Nanobody substitutions against a DUF4143 domain-containing protein

The surface this nanobody covers on its target, a DUF4143 domain-containing protein, combines a helix face, an aromatic-rich strand with backbone available for hydrogen bonding, and a pair of nearby acidic residues. All structures and outcomes here come from computational prediction, and none has been measured.

Target sequence: MGASWEGFATQQVVAAIEARADECHFWATHAGAELDLLVVRGNRRRGFEIERTESPKTTKSMHIALEDLELDSLDVVHAGQHTFPLSERIRAVAISDITSALDPLG

Starting nanobody: EVQLVESGGGVVQPGGSLRLSCAASGFTFSSYPMYWYRQAAGIERELIASISRNGFALYVDSVKGRFTISRDNSENTMYLQMNSLRAEDTGLYYCARAKGRIRSLFPKPGELAFYWGQGTLVTVSS

Folding the sequences together gives this model.
Amino acid sequence: MGASWEGFATQQVVAAIEARADECHFWATHAGAELDLLVVRGNRRRGFEIERTESPKTTKSMHIALEDLELDSLDVVHAGQHTFPLSERIRAVAISDITSALDPLG
Amino acid sequence: EVQLVESGGGVVQPGGSLRLSCAASGFTFSSYPMYWYRQAAGIERELIASISRNGFALYVDSVKGRFTISRDNSENTMYLQMNSLRAEDTGLYYCARAKGRIRSLFPKPGELAFYWGQGTLVTVSS
Repeated sequence: MGASWEGFATQQVVAAIEARADECHFWATHAGAELDLLVVRGNRRRGFEIERTESPKTTKSMHIALEDLELDSLDVVHAGQHTFPLSERIRAVAISDITSALDPLG
Repeated sequence: EVQLVESGGGVVQPGGSLRLSCAASGFTFSSYPMYWYRQAAGIERELIASISRNGFALYVDSVKGRFTISRDNSENTMYLQMNSLRAEDTGLYYCARAKGRIRSLFPKPGELAFYWGQGTLVTVSS
């Protein structure tokens, strides 16, 4: 019963973007699309998926979240070593790169 | 049917510790954020802590550093470890699961609708 890798990664994301507690949300649809973390500040909407994998890939849930939540961007935080784009608005972010790759919301 | 059953409450002296449990059934526990609330006499329920489905925890300032929320998805159970208890921690403690699609992890009073347990009583007596 300790913190999970995913919980730790999420905490690092929240710290790096300087999100306040009341800006953090979980999202899911009735049909099963899910987003681990949605951060909302004013009209800024950032999505984050947290996956313990070295081979992150886009999913249908990510595309549904981008569209339905009108996200500015979606970052997939992963256990691999590299940060790279997965598609136009979806980026894979290595857990080791969180502080350098993620900017405060402003 | 969503059911939440709290346990582990009791009488303890100031400075003492208690561990509360919330057994969940009737839904896929691992897919939902979960919450602890408490209610002192004459006061509305107040948020204490929340935990995302993947283990990210948030706390109100009055319990930070003293309370730890955790979950065991394989046991369908959420926990609240309460240390350094004070008289003002006395109250009825509820576990809760939010309704709706977007669920703030740190809701303001009245912001979300919840399924509630029946509560477990914590008394910190001097």

Numbering runs sequentially along each chain, without an antibody scheme. At the start, the binder's CDR2 loop (including positions 53 to 58) meets the target helix from E6 to V14 and the acidic pair, E34 and D36. CDR3 (including 101 to 106) follows the target strand from C24 to A28, and CDR1 adds binder P33 against target F26. Each round modifies the running best and is compared with it.

Round 1. G55R/F106T is predicted to be strongly unfavorable for binding the target. Binder G55 only grazes target S4 and G7, while binder F106 rests on target A21. The variant cannot be placed reliably, so its contacts are unknown. Arginine may not fit where glycine sits, and threonine offers less packing surface than phenylalanine, but either could be responsible. The starting design stays.

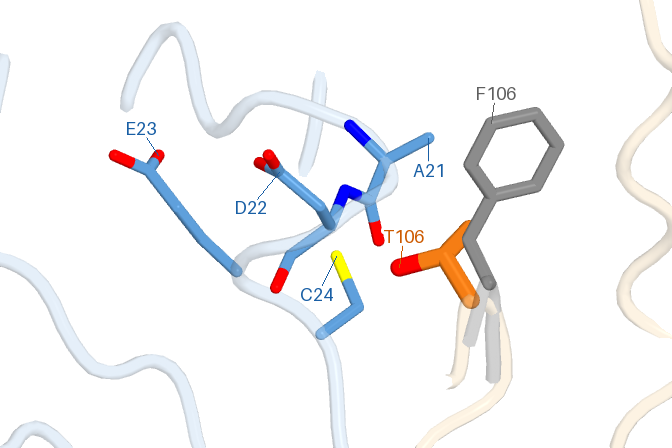
F106T overlaid on the earlier design's pose near target A21, D22, E23 and C24, with the old side chain gray, the new one orange and target residues blue. Each close-up shows one of several predicted models, with close polar atoms joined by dashes; the text goes by what most predictions agree on, which may be fewer bonds.

Round 2. Within the binder, the R103I/L105S change decreases predicted affinity for the target. Binder R103 and L105 form backbone hydrogen bonds with target F26 and C24, respectively, and pack against them, with L105 also touching target H25. No dependable pose emerges for the variant. Serine could still make the backbone bond, so lost leucine packing is a plausible cause, though R103I may contribute. Neither substitution is kept.

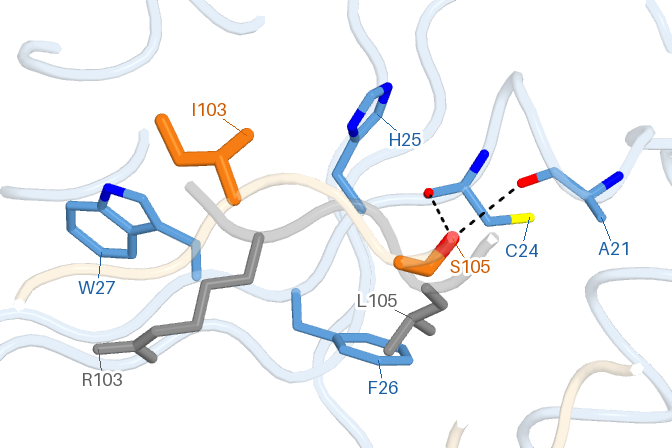
L105S and R103I beside target A21, C24, H25, F26 and W27.

Round 3. In this model, R103V/F106H appears to leave the binder no better or worse at binding the target. Binder V103 keeps the backbone bond and packing with target F26, and binder H106 still rests on target A21. Elsewhere, binder R101 gains contact with target H30, while binder L105 loses target H25. This suggests that position 103 does not need its charge. The running best is unchanged.

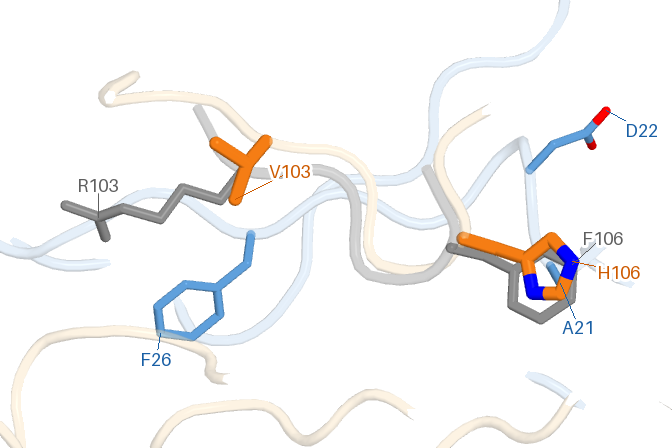
R103V and F106H with target A21, D22 and F26.

Round 4. Swap in F56T/I102M and predicted binding ends up much weaker. Binder F56 covers T10, Q11 and V14 on the target helix, and binder I102 sits against target H25, W27 and L69. The variant's placement is uncertain. Threonine may be too small to span the helix face, and flexible methionine may settle less readily than isoleucine. Both are dropped.

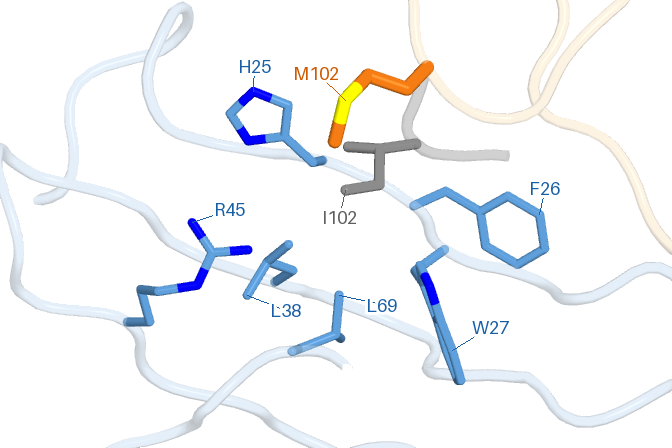
I102M overlaid on the earlier design's pose, near target H25, W27, L38 and L69.

Round 5. The modelled interaction made by the R53M/I102W variant loses a great deal of strength against the running best. Binder R53 lies against target F26 and E34 and forms salt bridges with E34 and D36, which methionine cannot do. Tryptophan at binder 102 may be too bulky for the space by target H25, W27 and L69. Without a trustworthy pose these remain guesses, and the pair is set aside.

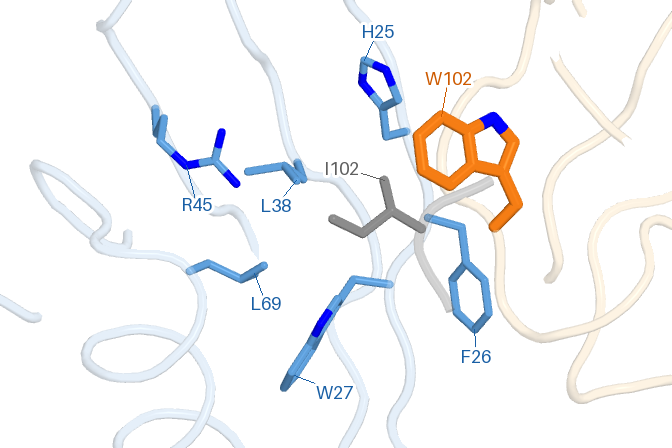
I102W superimposed on the earlier design's pose, among target H25, W27, L38 and L69.

Round 6. R53E/N54E leaves the nanobody a far weaker binder in the prediction. Binder N54 hydrogen bonds with target S4, G7 and T10 and leans on E6, while binder R53 engages the acidic pair. The variant has no well-defined pose, but two new carboxylates near target E6, E34 and D36 would probably be repelled. Neither is carried forward.

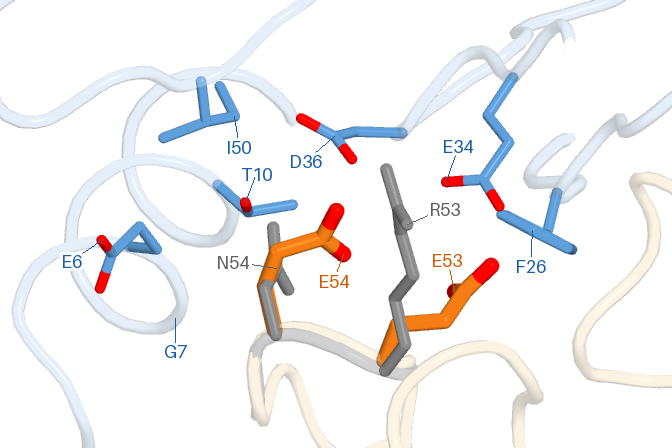
N54E and R53E overlaid on the earlier design's pose, near target E6, T10, F26, E34 and D36.

Round 7. Against this target, N54S/F56Q is computed to be highly unfavorable. Serine shortens the binder side chain beside target E6 and T10, and glutamine puts a polar amide where a ring covered target T10, Q11 and V14. The new contacts cannot be read reliably. As in round 4, losing the ring is a reasonable suspect, though again it is not tested alone. The starting design remains.

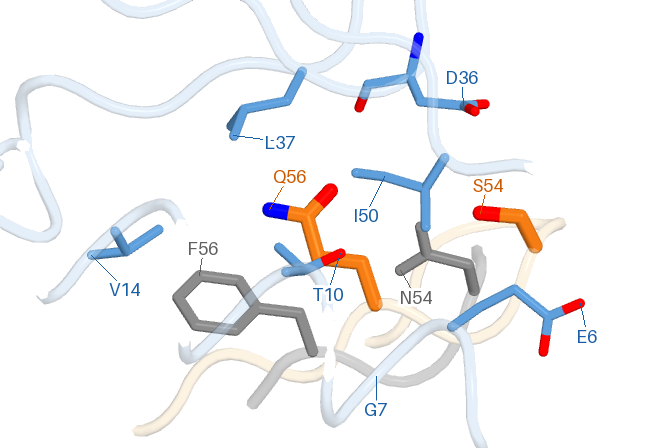
N54S and F56Q with target E6, G7, T10, V14 and D36.

Round 8. The N54V/L105F change lowers the binder's expected affinity for the target. Valine has no side-chain group to hydrogen bond with target T10, and phenylalanine may fit less well than leucine against target C24 and H25. Both explanations rest on the old contacts, because the variant does not settle into a credible pose. It is discarded.

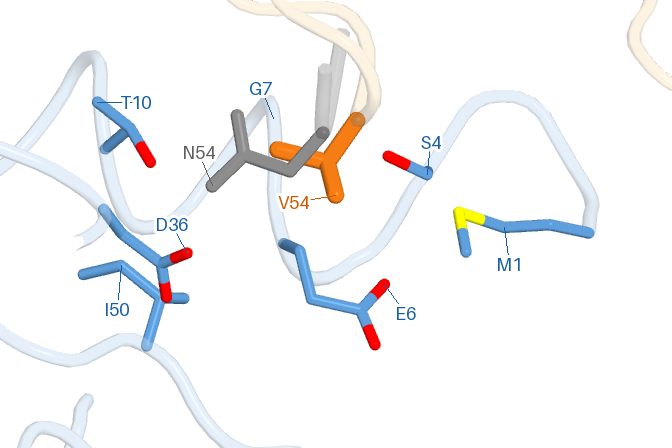
N54V among target S4, E6, G7, T10, D36 and I50.

Round 9. In this model, R101P/L105T appears to leave the binder much worse at binding the target. Binder R101 shares a backbone hydrogen bond with target A28. Proline lacks an amide hydrogen and restricts the backbone, so it could disturb that pairing, while threonine trims the side chain lying on target C24 and H25. No reliable structure confirms either idea, and the running best stands.

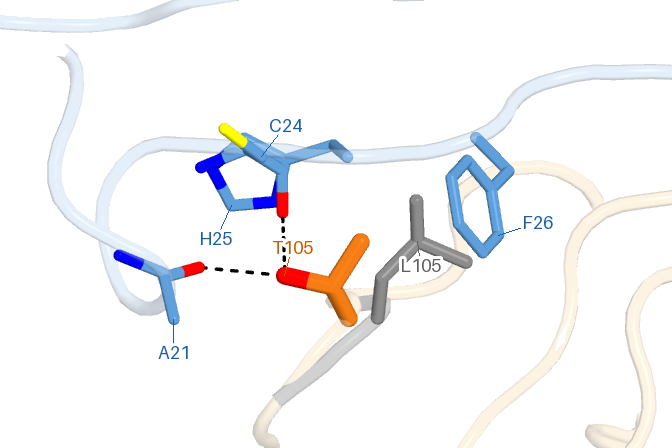
L105T next to target A21, C24, H25 and F26.

Round 10. Swap in R53N and the nanobody ends up a much stronger predicted binder. Binder N53 still touches target F26, but the packing on E34 and the salt bridges with E34 and D36 disappear. Binder S31 now hydrogen bonds to target E34. The contacts alone hardly explain so large a gain; perhaps the long arginine was awkward to accommodate despite its favorable charge. R53N enters the running best.

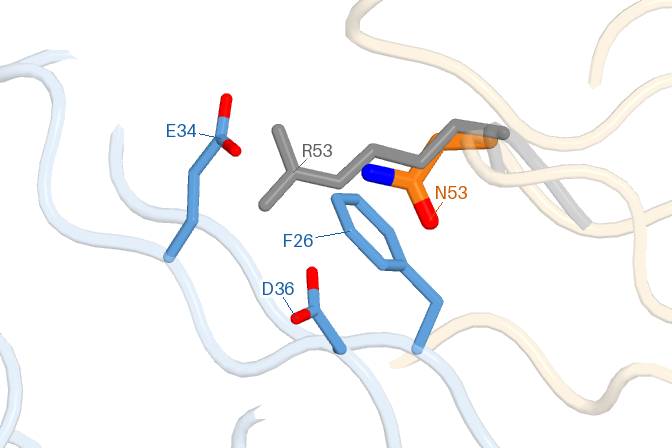
R53N with target F26, E34 and D36.

Round 11. The computed interaction made by the N54R/R103T variant gains strength over the running best. Binder R54 keeps the contacts with target S4, E6 and G7 and gives up the bond to T10. In exchange, it packs against target D36, forms a salt bridge with it and hydrogen bonds to the I50 backbone. Binder T103 retains only the backbone bond with target F26, and binder S31 loses its bond to target E34. The arginine's reach looks the likelier source of the gain. Both substitutions are carried forward.

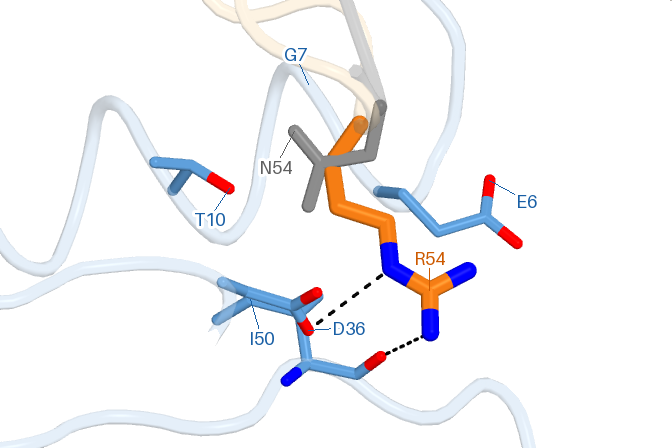
N54R with target E6, G7, T10, D36 and I50.

Round 12. R54N leaves the nanobody a weaker binder, by prediction. Asparagine recovers the hydrogen bond with target T10 but loses the links to D36, I50 and S4. Because binder T103 stays in place, this reversal isolates position 54 and shows that the model prefers arginine there, probably for its length and charge. R54 is retained.

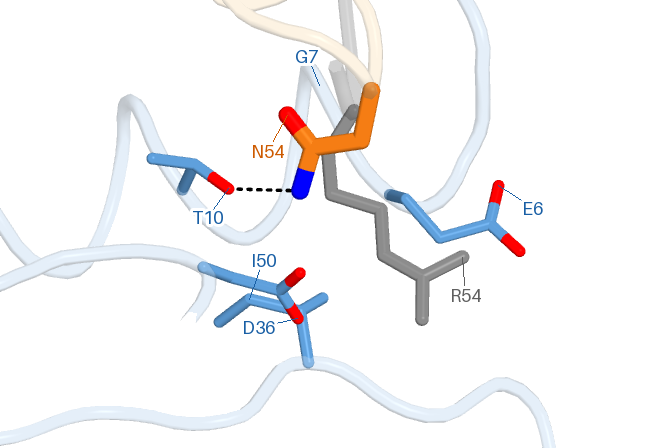
R54N beside target E6, G7, T10, D36 and I50.

Round 13. R54S/L58I is modelled as very unfavorable for the interaction. Binder S54 contacts target S4, E6, G7 and T10 but falls short of D36 and I50. Binder I58 rests on target A21 as leucine did, and binder F106 picks up target D22. Losing the arginine probably explains part of the drop, though a cost from isoleucine cannot be excluded. Neither is adopted.

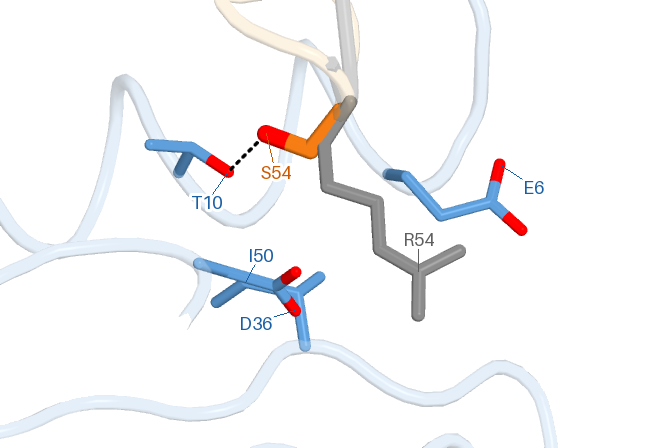
R54S near target E6, T10, D36 and I50.

Round 14. Within the binder, the R54N/F106M change sharply decreases predicted affinity for the target. Binder N54 again trades target D36 and I50 for T10, while binder M106 keeps the contact with target A21. The loss is larger than for R54N alone, which suggests that methionine is a poorer fit than the flat ring at 106, although the contacts do not show why. The running best holds.

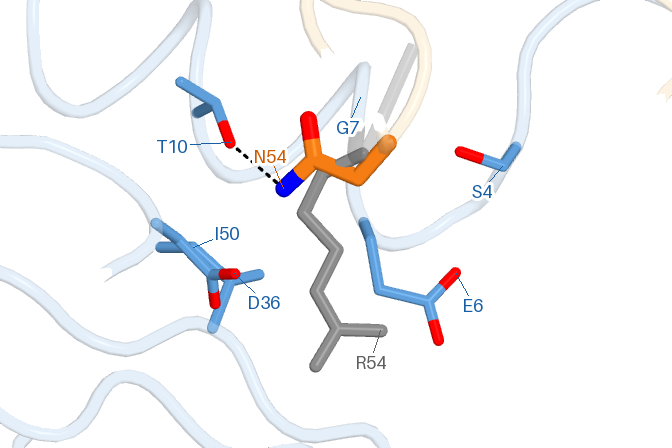
R54N among target S4, E6, G7, T10, D36 and I50.

Round 15. In this model, I102F/T103V appears to leave the binder better at binding the target. Binder F102 keeps target H25, W27 and L69 and also reaches L38, so the ring seems to fill this largely hydrophobic patch more completely. Binder V103 preserves the backbone bond with target F26 and restores packing against it, with a methyl in place of threonine's hydroxyl. Their separate contributions are unknown, and both join the running best.

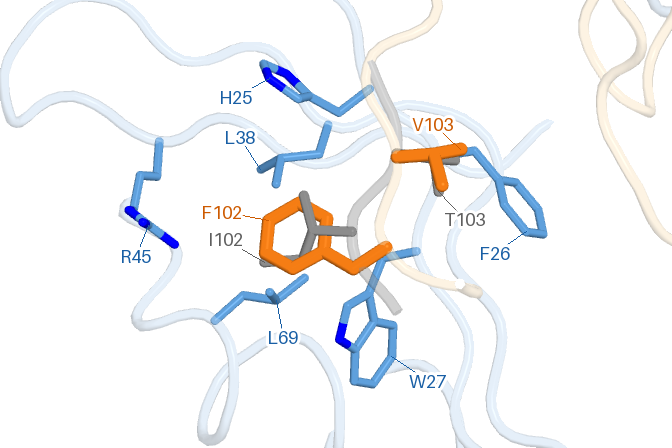
I102F and T103V with target H25, F26, W27, L38 and L69.

Round 16. Swap in P33W/L105Y and modelled binding ends up far weaker. Binder P33 sits against target F26, and binder L105 against target C24 and H25. Large aromatics at both sites may crowd the strand, and removing proline may also reshape CDR1, but the variant's pose is too uncertain to check. The pair is rejected.

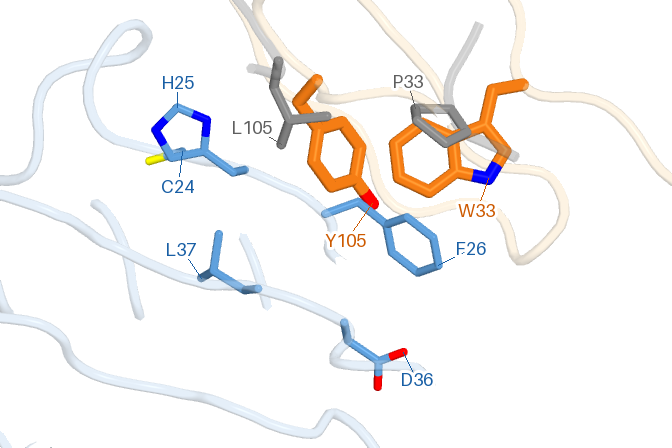
L105Y and P33W near target C24, H25, F26, D36 and L37.

Round 17. The predicted interaction made by the F56M/V103M variant loses strength against the running best. Binder M56 still covers target T10, Q11 and V14, and binder M103 keeps both the backbone bond and packing with target F26. However, neighboring binder F102 loses target W27. That shift, or the cost of ordering two flexible side chains, may explain the decline. Neither methionine is kept.

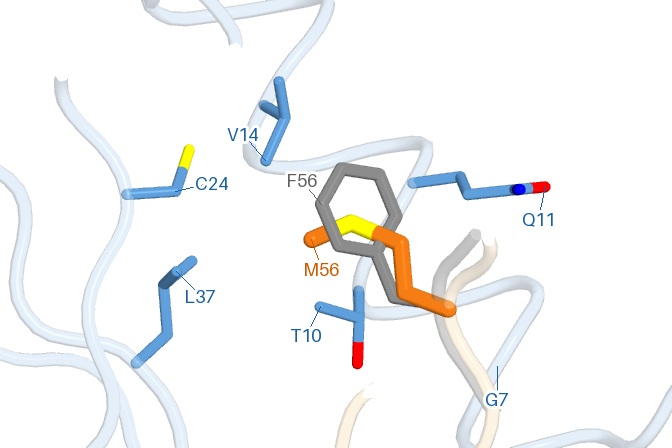
F56M with target G7, T10, Q11, V14, C24 and L37.

The best design overall comes from round 15 and carries R53N/N54R/I102F/R103V relative to the start. It is predicted to bind far better than the starting nanobody, with a confidently modelled interface.

Final nanobody: EVQLVESGGGVVQPGGSLRLSCAASGFTFSSYPMYWYRQAAGIERELIASISNRGFALYVDSVKGRFTISRDNSENTMYLQMNSLRAEDTGLYYCARAKGRFVSLFPKPGELAFYWGQGTLVTVSS

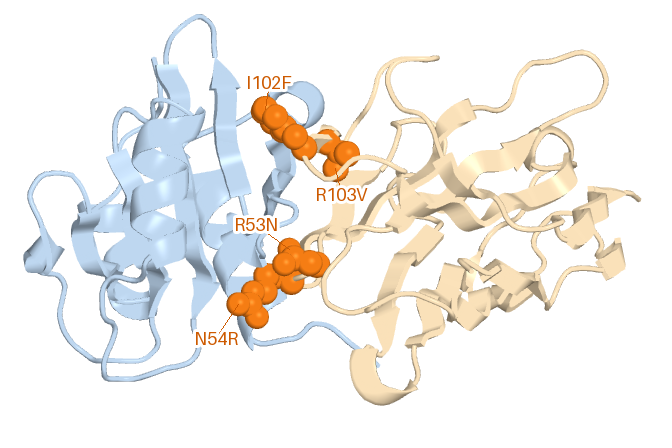
The whole final complex, with the target pale blue, the binder pale orange and side chains that differ from the start as orange spheres.

In CDR2, the predictions favor a compact asparagine at binder 53, which in the final model touches target F26 and hydrogen bonds to D36. Beside it they favor arginine at 54, reaching target D36 and the I50 backbone. These preferences have the firmest support, since single substitutions test both, and they suggest that a positive charge helps only when well placed. Phenylalanine at binder 56 appears to suit the helix face, though its replacements all come paired with other substitutions.

In CDR3, the predictions favor backbone pairing from binder 101, 103 and 105 to target A28, F26 and C24, with binder R101 also forming a salt bridge to target E34 in the final model. The preferred side chains are phenylalanine at 102 for the patch around target W27 and L38, valine at 103, leucine at 105 and a ring at 106 over target A21. Binder P33 and L58 complete the packing.

The variants the predictions disfavor carry glutamates at binder 53 and 54, a short residue in place of R54, bulk at 33 or 55, proline at 101, methionine or tryptophan at 102, or replacements for F56 or L105. Most of those warnings come from paired substitutions, so they apply more firmly to the combinations than to any one residue.